Reshaping a minibinder for a MarR family regulator

The target was a MarR family winged helix-turn-helix transcriptional regulator from Rhizobiaceae.

Target sequence: MPRQQTKTPRPSGMSARRIWANAAVRCRPSPQPAPVTKINAALKSHELTGEQAVVLETIAALDSPRVTDLRVALGLDPSTVSANLKPLLKRQFVVITEDVSNRRVRRVKLTGEGEMRLQWSRKILTTMDEAIKQKLAAHGVLEDVVAALRLLSRP

Starting binder: MEEVLKKLKGMSLTAPFYYFYLQFRSFRRRRKKAKKKGKKAAKKIERRMRRRLAFFAQMALPYLEKLQ

Modelled complex:
Amino acid sequence: MPRQQTKTPRPSGMSARRIWANAAVRCRPSPQPAPVTKINAALKSHELTGEQAVVLETIAALDSPRVTDLRVALGLDPSTVSANLKPLLKRQFVVITEDVSNRRVRRVKLTGEGEMRLQWSRKILTTMDEAIKQKLAAHGVLEDVVAALRLLSRP
Amino acid sequence: MEEVLKKLKGMSLTAPFYYFYLQFRSFRRRRKKAKKKGKKAAKKIERRMRRRLAFFAQMALPYLEKLQ
């Protein structure tokens, strides 16, 4: 998000509600932001997209969720989730299995290969995290970013 | 969504950021569609998005504060 908004420059102490409203107005359909492009480029060497890495991470976090639980947690359109899930199934990074206690319930589990891919993606993203932290510090804006996040984290 | 972000708390910055980006990418389309149904529907989508941004901030802060 740029430093300048469609309204006046920001004074310190701006409320989280006001920051959100300005971000929502200024955000437009556009090419992917540079961080997203960099994430996808970094993951490409391991044949993953950022969306696929998020799907794998979510499956791990929810511990073998139902497909519907996965869609709710991701907050994405069902077609988008299916589009990301299909390649992961085909490449055997995940499997869909029947629940032990209820055979009508289908769950998504990471395979051994899927877990290995998740660990690789985590390693790549951790390296990027450190680069991002160093870049913010080098430009002298880390404290401002932390302050803004503190405002946004309040109800 | 909140459950996933909780498990990522303080572990990284980039993964929660990408997760939030995916939510935001579809936000304008969903808000526009909701506006056709009425002002209440659009406000509901906006409140949900604000809540997700707040959770992202809560999960990312501990990671960034370690540099200070």

All structures and binding effects here are model predictions, and experiments might show otherwise.

The first candidate changed leucine 22 to phenylalanine, in the binder's second helix. Put simply, the swap was predicted to make the binder stick less tightly. Leu22 had rested against the target's Glu51, Val54 and Leu76, whereas the variant had no reliable docked position. A rigid ring may have been too bulky there, and the starting binder remained the parent sequence.

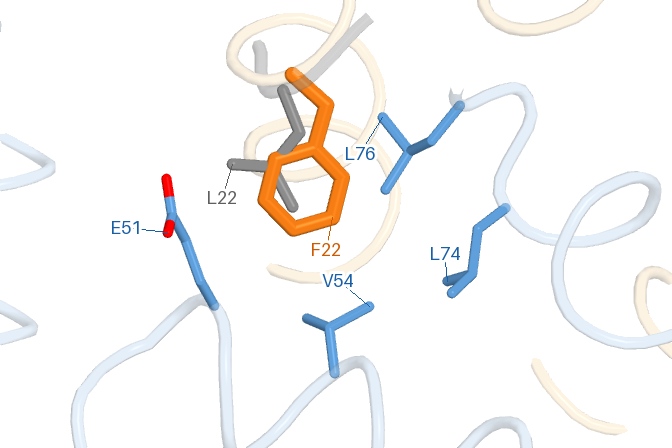
Leucine 22 to phenylalanine, with the old side chain in gray, the new one in orange, and target Glu51, Val54, Leu74 and Leu76 in blue. In every panel, a dashed line is a polar contact in that particular model; only those that persist from model to model count as bonds in the text.

With tyrosine 19 changed to leucine in the same helix, the predicted interaction was favoured. Leucine gave up the tyrosine's hydrogen bond to the backbone of target Ala73 but kept its contacts with Val54 and Leu74. That greasy patch may suit a compact hydrocarbon side chain, though new hydrogen bonds from binder Tyr63 could also have helped. This became the parent sequence.

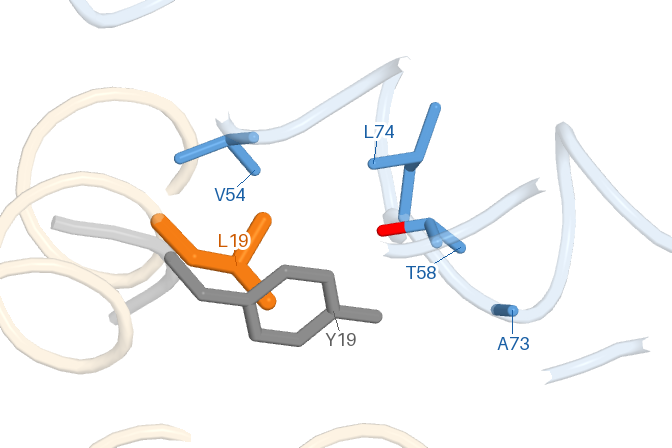
Tyrosine 19 to leucine, beside target Val54, Thr58, Ala73 and Leu74.

Next came leucine 22 to methionine, and the consequence for modelled complex formation was a gain. In the new parent sequence, Leu22 had reached only target Glu51 and Leu76. Methionine touched both and recovered Val54, while binder Tyr18 gained a hydrogen bond to Glu51. A slender, flexible chain probably fitted where phenylalanine could not. The swap was kept.

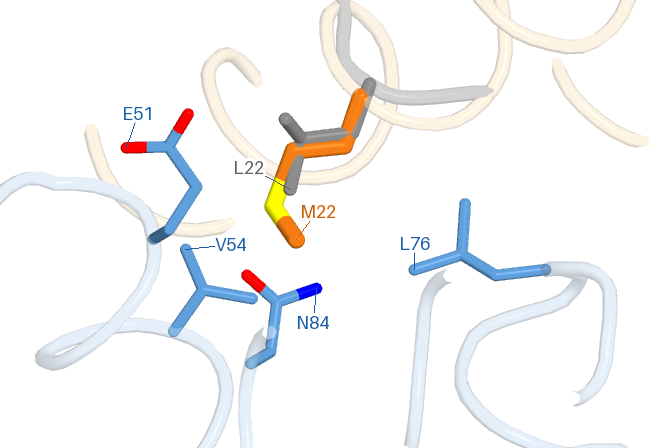
Leucine 22 to methionine, among target Glu51, Val54, Leu76 and Asn84.

One candidate combined leucine 8 to isoleucine, threonine 14 to glutamate, tyrosine 21 to methionine and leucine 67 to isoleucine. It was predicted to stick far less tightly, could not be placed on the target with confidence, and was dropped. Leu8 had touched target Glu57 and Ala61, Tyr21 had covered Pro33 and Val36, and Leu67 had met Lys133. Thr14, at the start of the second helix, had hydrogen bonded to target Asp129, so glutamate there might have brought like charges together. No swap could be blamed individually.

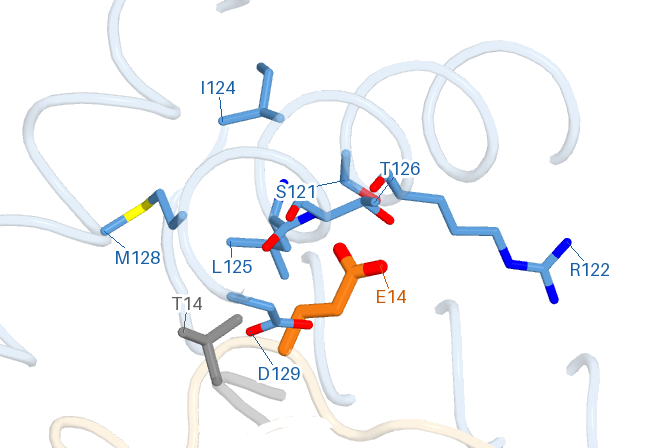
Threonine 14 to glutamate, overlaid on the parent sequence's pose near target Leu125, Met128 and Asp129.

Under the variant carrying valine 4 to leucine, alanine 54 to arginine, leucine 61 to alanine and leucine 67 to histidine, computed binding was favoured. In the first helix, position 4 moved from target Leu62 to Thr58. In the third, Arg54 leaned on target Ser153, which alanine had only grazed, and binder Ala61 touched Leu149 and Arg150 where leucine had touched Val146 and Arg150. His67 merely brushed target Lys133, loosening the leucine's contact. The helices may have settled more comfortably, but the credit belonged to the set, which passed whole into the parent sequence.

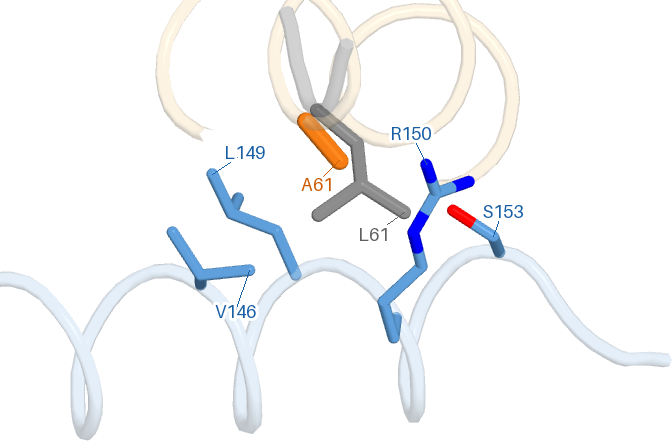
Leucine 61 to alanine, facing target Val146, Leu149, Arg150 and Ser153.

Serine 12 to proline, in the loop before the second helix, brought a large predicted loss in complex formation. Serine had scarcely reached target Asp129, while proline lay against Arg122, Leu125 and Thr126. However, the binder's Met1, Glu3 and Leu8 lost their contacts with target Ala73, Leu62 and Ala61. Proline restricts the backbone, and may have pulled the first helix out of place. It was not kept.

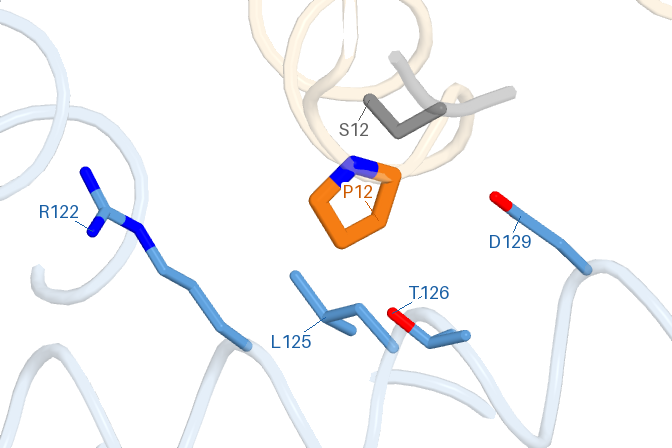
Serine 12 to proline, near target Arg122, Leu125, Thr126 and Asp129.

Changing tyrosine 63 to lysine, in the third helix, was expected to make the binder stick much less tightly. The backbone hydrogen bond to target Lys133 survived, but the ring's contact with Asp129 vanished, along with several contacts at the binder's N-terminal end. Lysine might seem a natural partner for aspartate, yet no salt bridge formed. The broad ring was probably more useful, and tyrosine stayed.

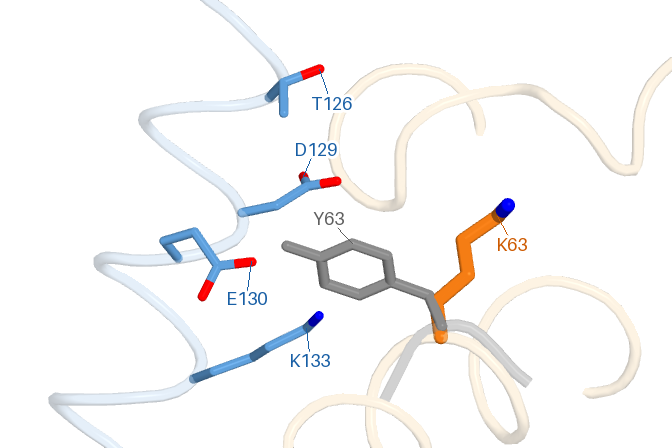
Tyrosine 63 to lysine, beside target Thr126, Asp129, Glu130 and Lys133.

Another candidate joined leucine 4 to proline, leucine 19 to histidine, tyrosine 21 to asparagine and glutamate 65 to leucine. Its modelled interaction was strongly disfavoured, and the binder shifted on the target. Pro4 met target Leu62 and Ala73 instead of Thr58, and His19 put a polar ring against Val54 and Leu74. Asn21 lost the tyrosine's hold on Pro33 and Val36, while Leu65 still touched Val146 but could not form a salt bridge with Arg150. Any of these might have hurt, and none was carried forward.

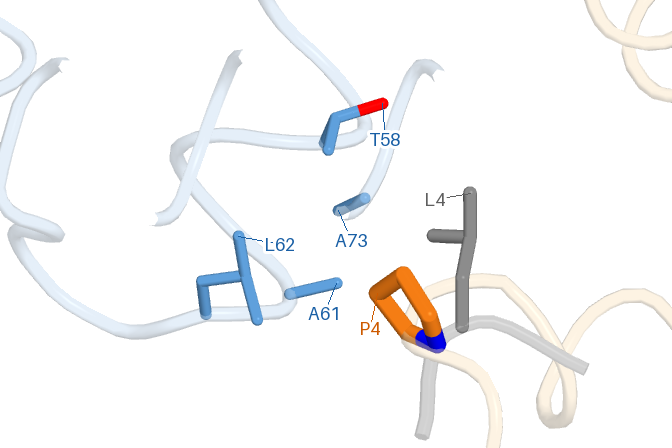
Leucine 4 to proline, near target Thr58, Ala61, Leu62 and Ala73.

Glutamine 68 to arginine made no real difference to predicted complex formation. This terminal residue went from having no lasting target contact to just skimming Lys133. It was probably too peripheral to matter, and the parent sequence stood.

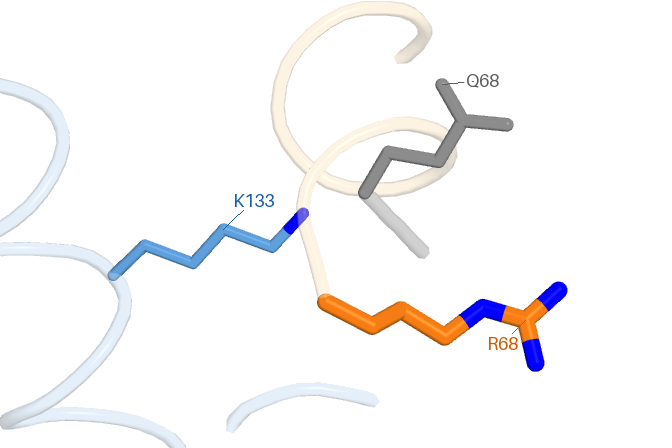
Glutamine 68 to arginine near target Lys133, with the old binder overlaid on the new pose.

Swapping serine 26 to asparagine, in the second helix, left the binder predicted to stick about as before. Serine had no regular partner, and asparagine only grazed target Leu76, Asp77 and Thr80. Such light contact apparently added little, so serine remained.

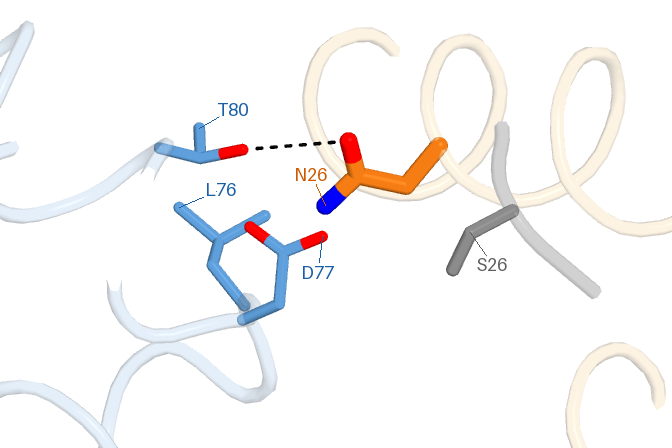
Serine 26 to asparagine, beside target Leu76, Asp77 and Thr80.

With leucine 64 changed to lysine, the computed interaction was heavily disfavoured. Leu64, late in the third helix, had nestled against target Lys133 and Leu142. Lysine held neither, the binder moved, and its Lys7 lost a hydrogen bond to the backbone of target Ala61. A positive charge probably sat poorly between a leucine and another lysine. The swap was discarded.

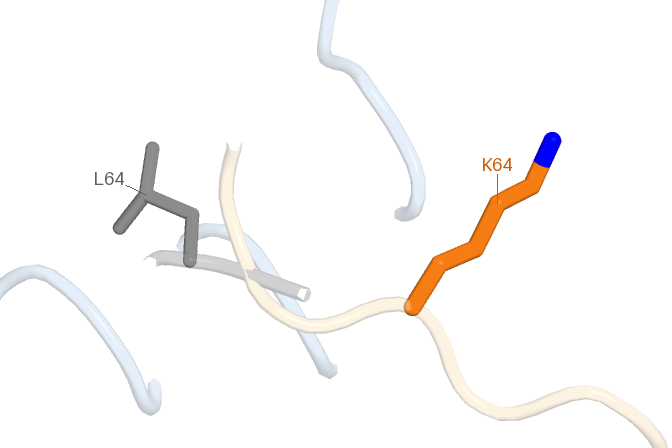
Leucine 64 to lysine, with the old binder overlaid on the new pose and no target residue close enough to draw.

For lysine 43 to arginine, the modelled effect on complex formation was negligible. Neither side chain at this third-helix position made steady contact with the target, and both are positively charged. The parent sequence was unchanged.

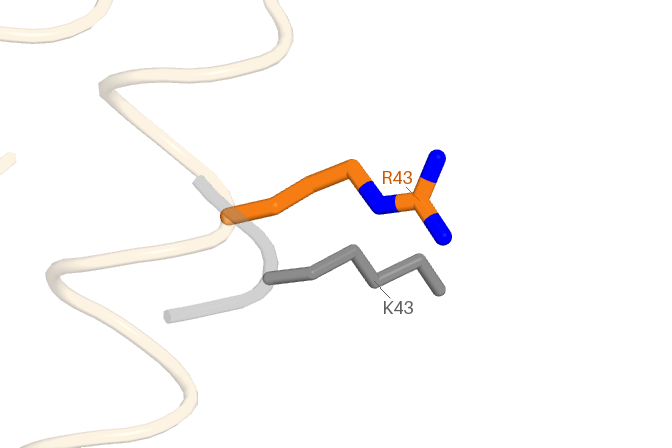
Lysine 43 to arginine, with no target residue near enough to show.

After glutamate 65 was changed to aspartate, the binder was expected to stick much as it had. The shorter acid preserved both the contact with target Val146 and the salt bridge to Arg150, suggesting that charge mattered more than reach. New hydrogen bonds from binder Met1 and Tyr63 brought no clear benefit, and glutamate stayed.

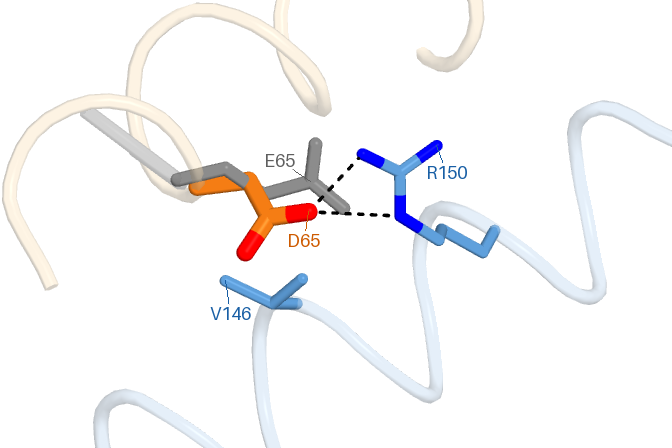
Glutamate 65 to aspartate, facing target Val146 and Arg150.

Under the glutamine 58 to arginine variant, predicted binding was essentially unaffected. Arginine still lay against target Ser153 but lacked the glutamine's hydrogen bond to its backbone. That bond from the third helix therefore seemed dispensable, though the swap was not adopted.

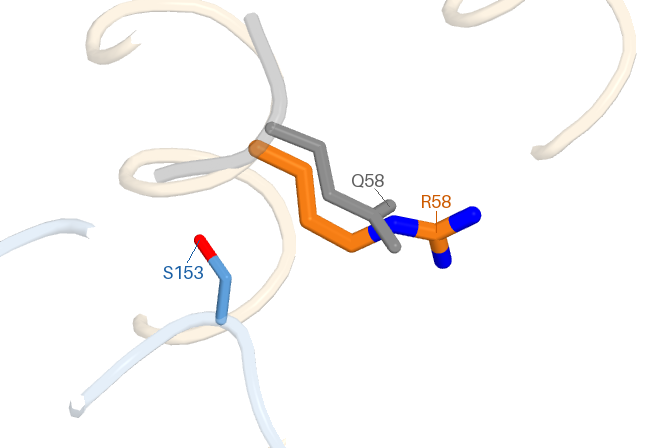
Glutamine 58 to arginine, beside target Ser153.

Alanine 61 to lysine produced a steep loss in computed complex formation. The binder's alanine had sat against target Leu149 and Arg150, whereas lysine found no stable contact and the binder shifted. Leucine and alanine had both been accommodated here, so a positive charge near Arg150 was a likelier problem than size alone. Alanine was retained.

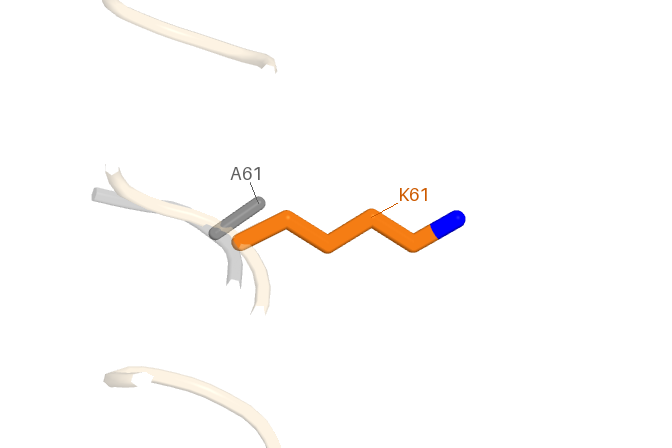
Alanine 61 to lysine, with the old binder overlaid on the new pose and no target residue within drawing range.

Changing leucine 53 to isoleucine left the binder predicted to hold on about as tightly as before. Both third-helix side chains touched target Leu152, which apparently accepted either hydrophobic shape. Binder Met1 and Arg52 picked up hydrogen bonds to the target's backbone without evident benefit, and leucine stayed.

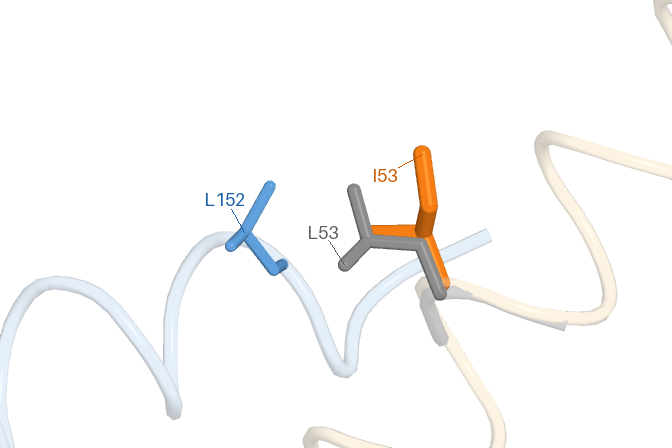
Leucine 53 to isoleucine, against target Leu152.

The best design was thus the parent sequence carrying Leu4, Leu19, Met22, Arg54, Ala61 and His67. It was predicted to bind far better than the starting binder, with a confidently modelled interface.

Final binder: MEELLKKLKGMSLTAPFYLFYMQFRSFRRRRKKAKKKGKKAAKKIERRMRRRLRFFAQMAAPYLEKHQ

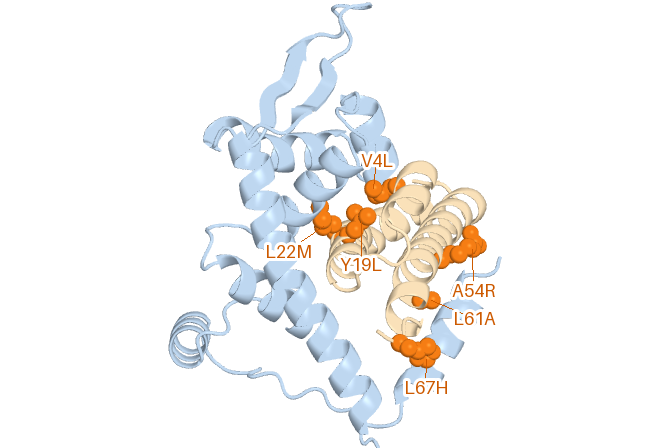
The whole final complex, with the target in pale blue, the binder in pale orange, and side chains that differ from the start as orange spheres.

For this target, the predictions favour well-fitted hydrophobic side chains flanked by polar contacts. On the binder's second helix, that means compact leucine at 19 against target Val54 and Leu74, and flexible methionine at 22 against Glu51, Val54 and Leu76. The modelled interface also uses binder Thr14 at target Asp129, Tyr18 at Asn40 and Tyr21 at Pro33 and Val36, plus salt bridges from Arg25 to Glu51 and Arg30 to Asp77, though none was tested alone.

On the third helix, the predictions favour an uncharged residue at 61 by target Leu149, tyrosine at 63 by Asp129, and leucine at 64 by Leu142. Either acid at 65 can pair with target Arg150, and binder positions 26, 43, 53, 58 and 68 tolerated the swaps tried. The choices to avoid, according to the predictions, are phenylalanine at 22, proline at 12, and lysine at 61, 63 or 64.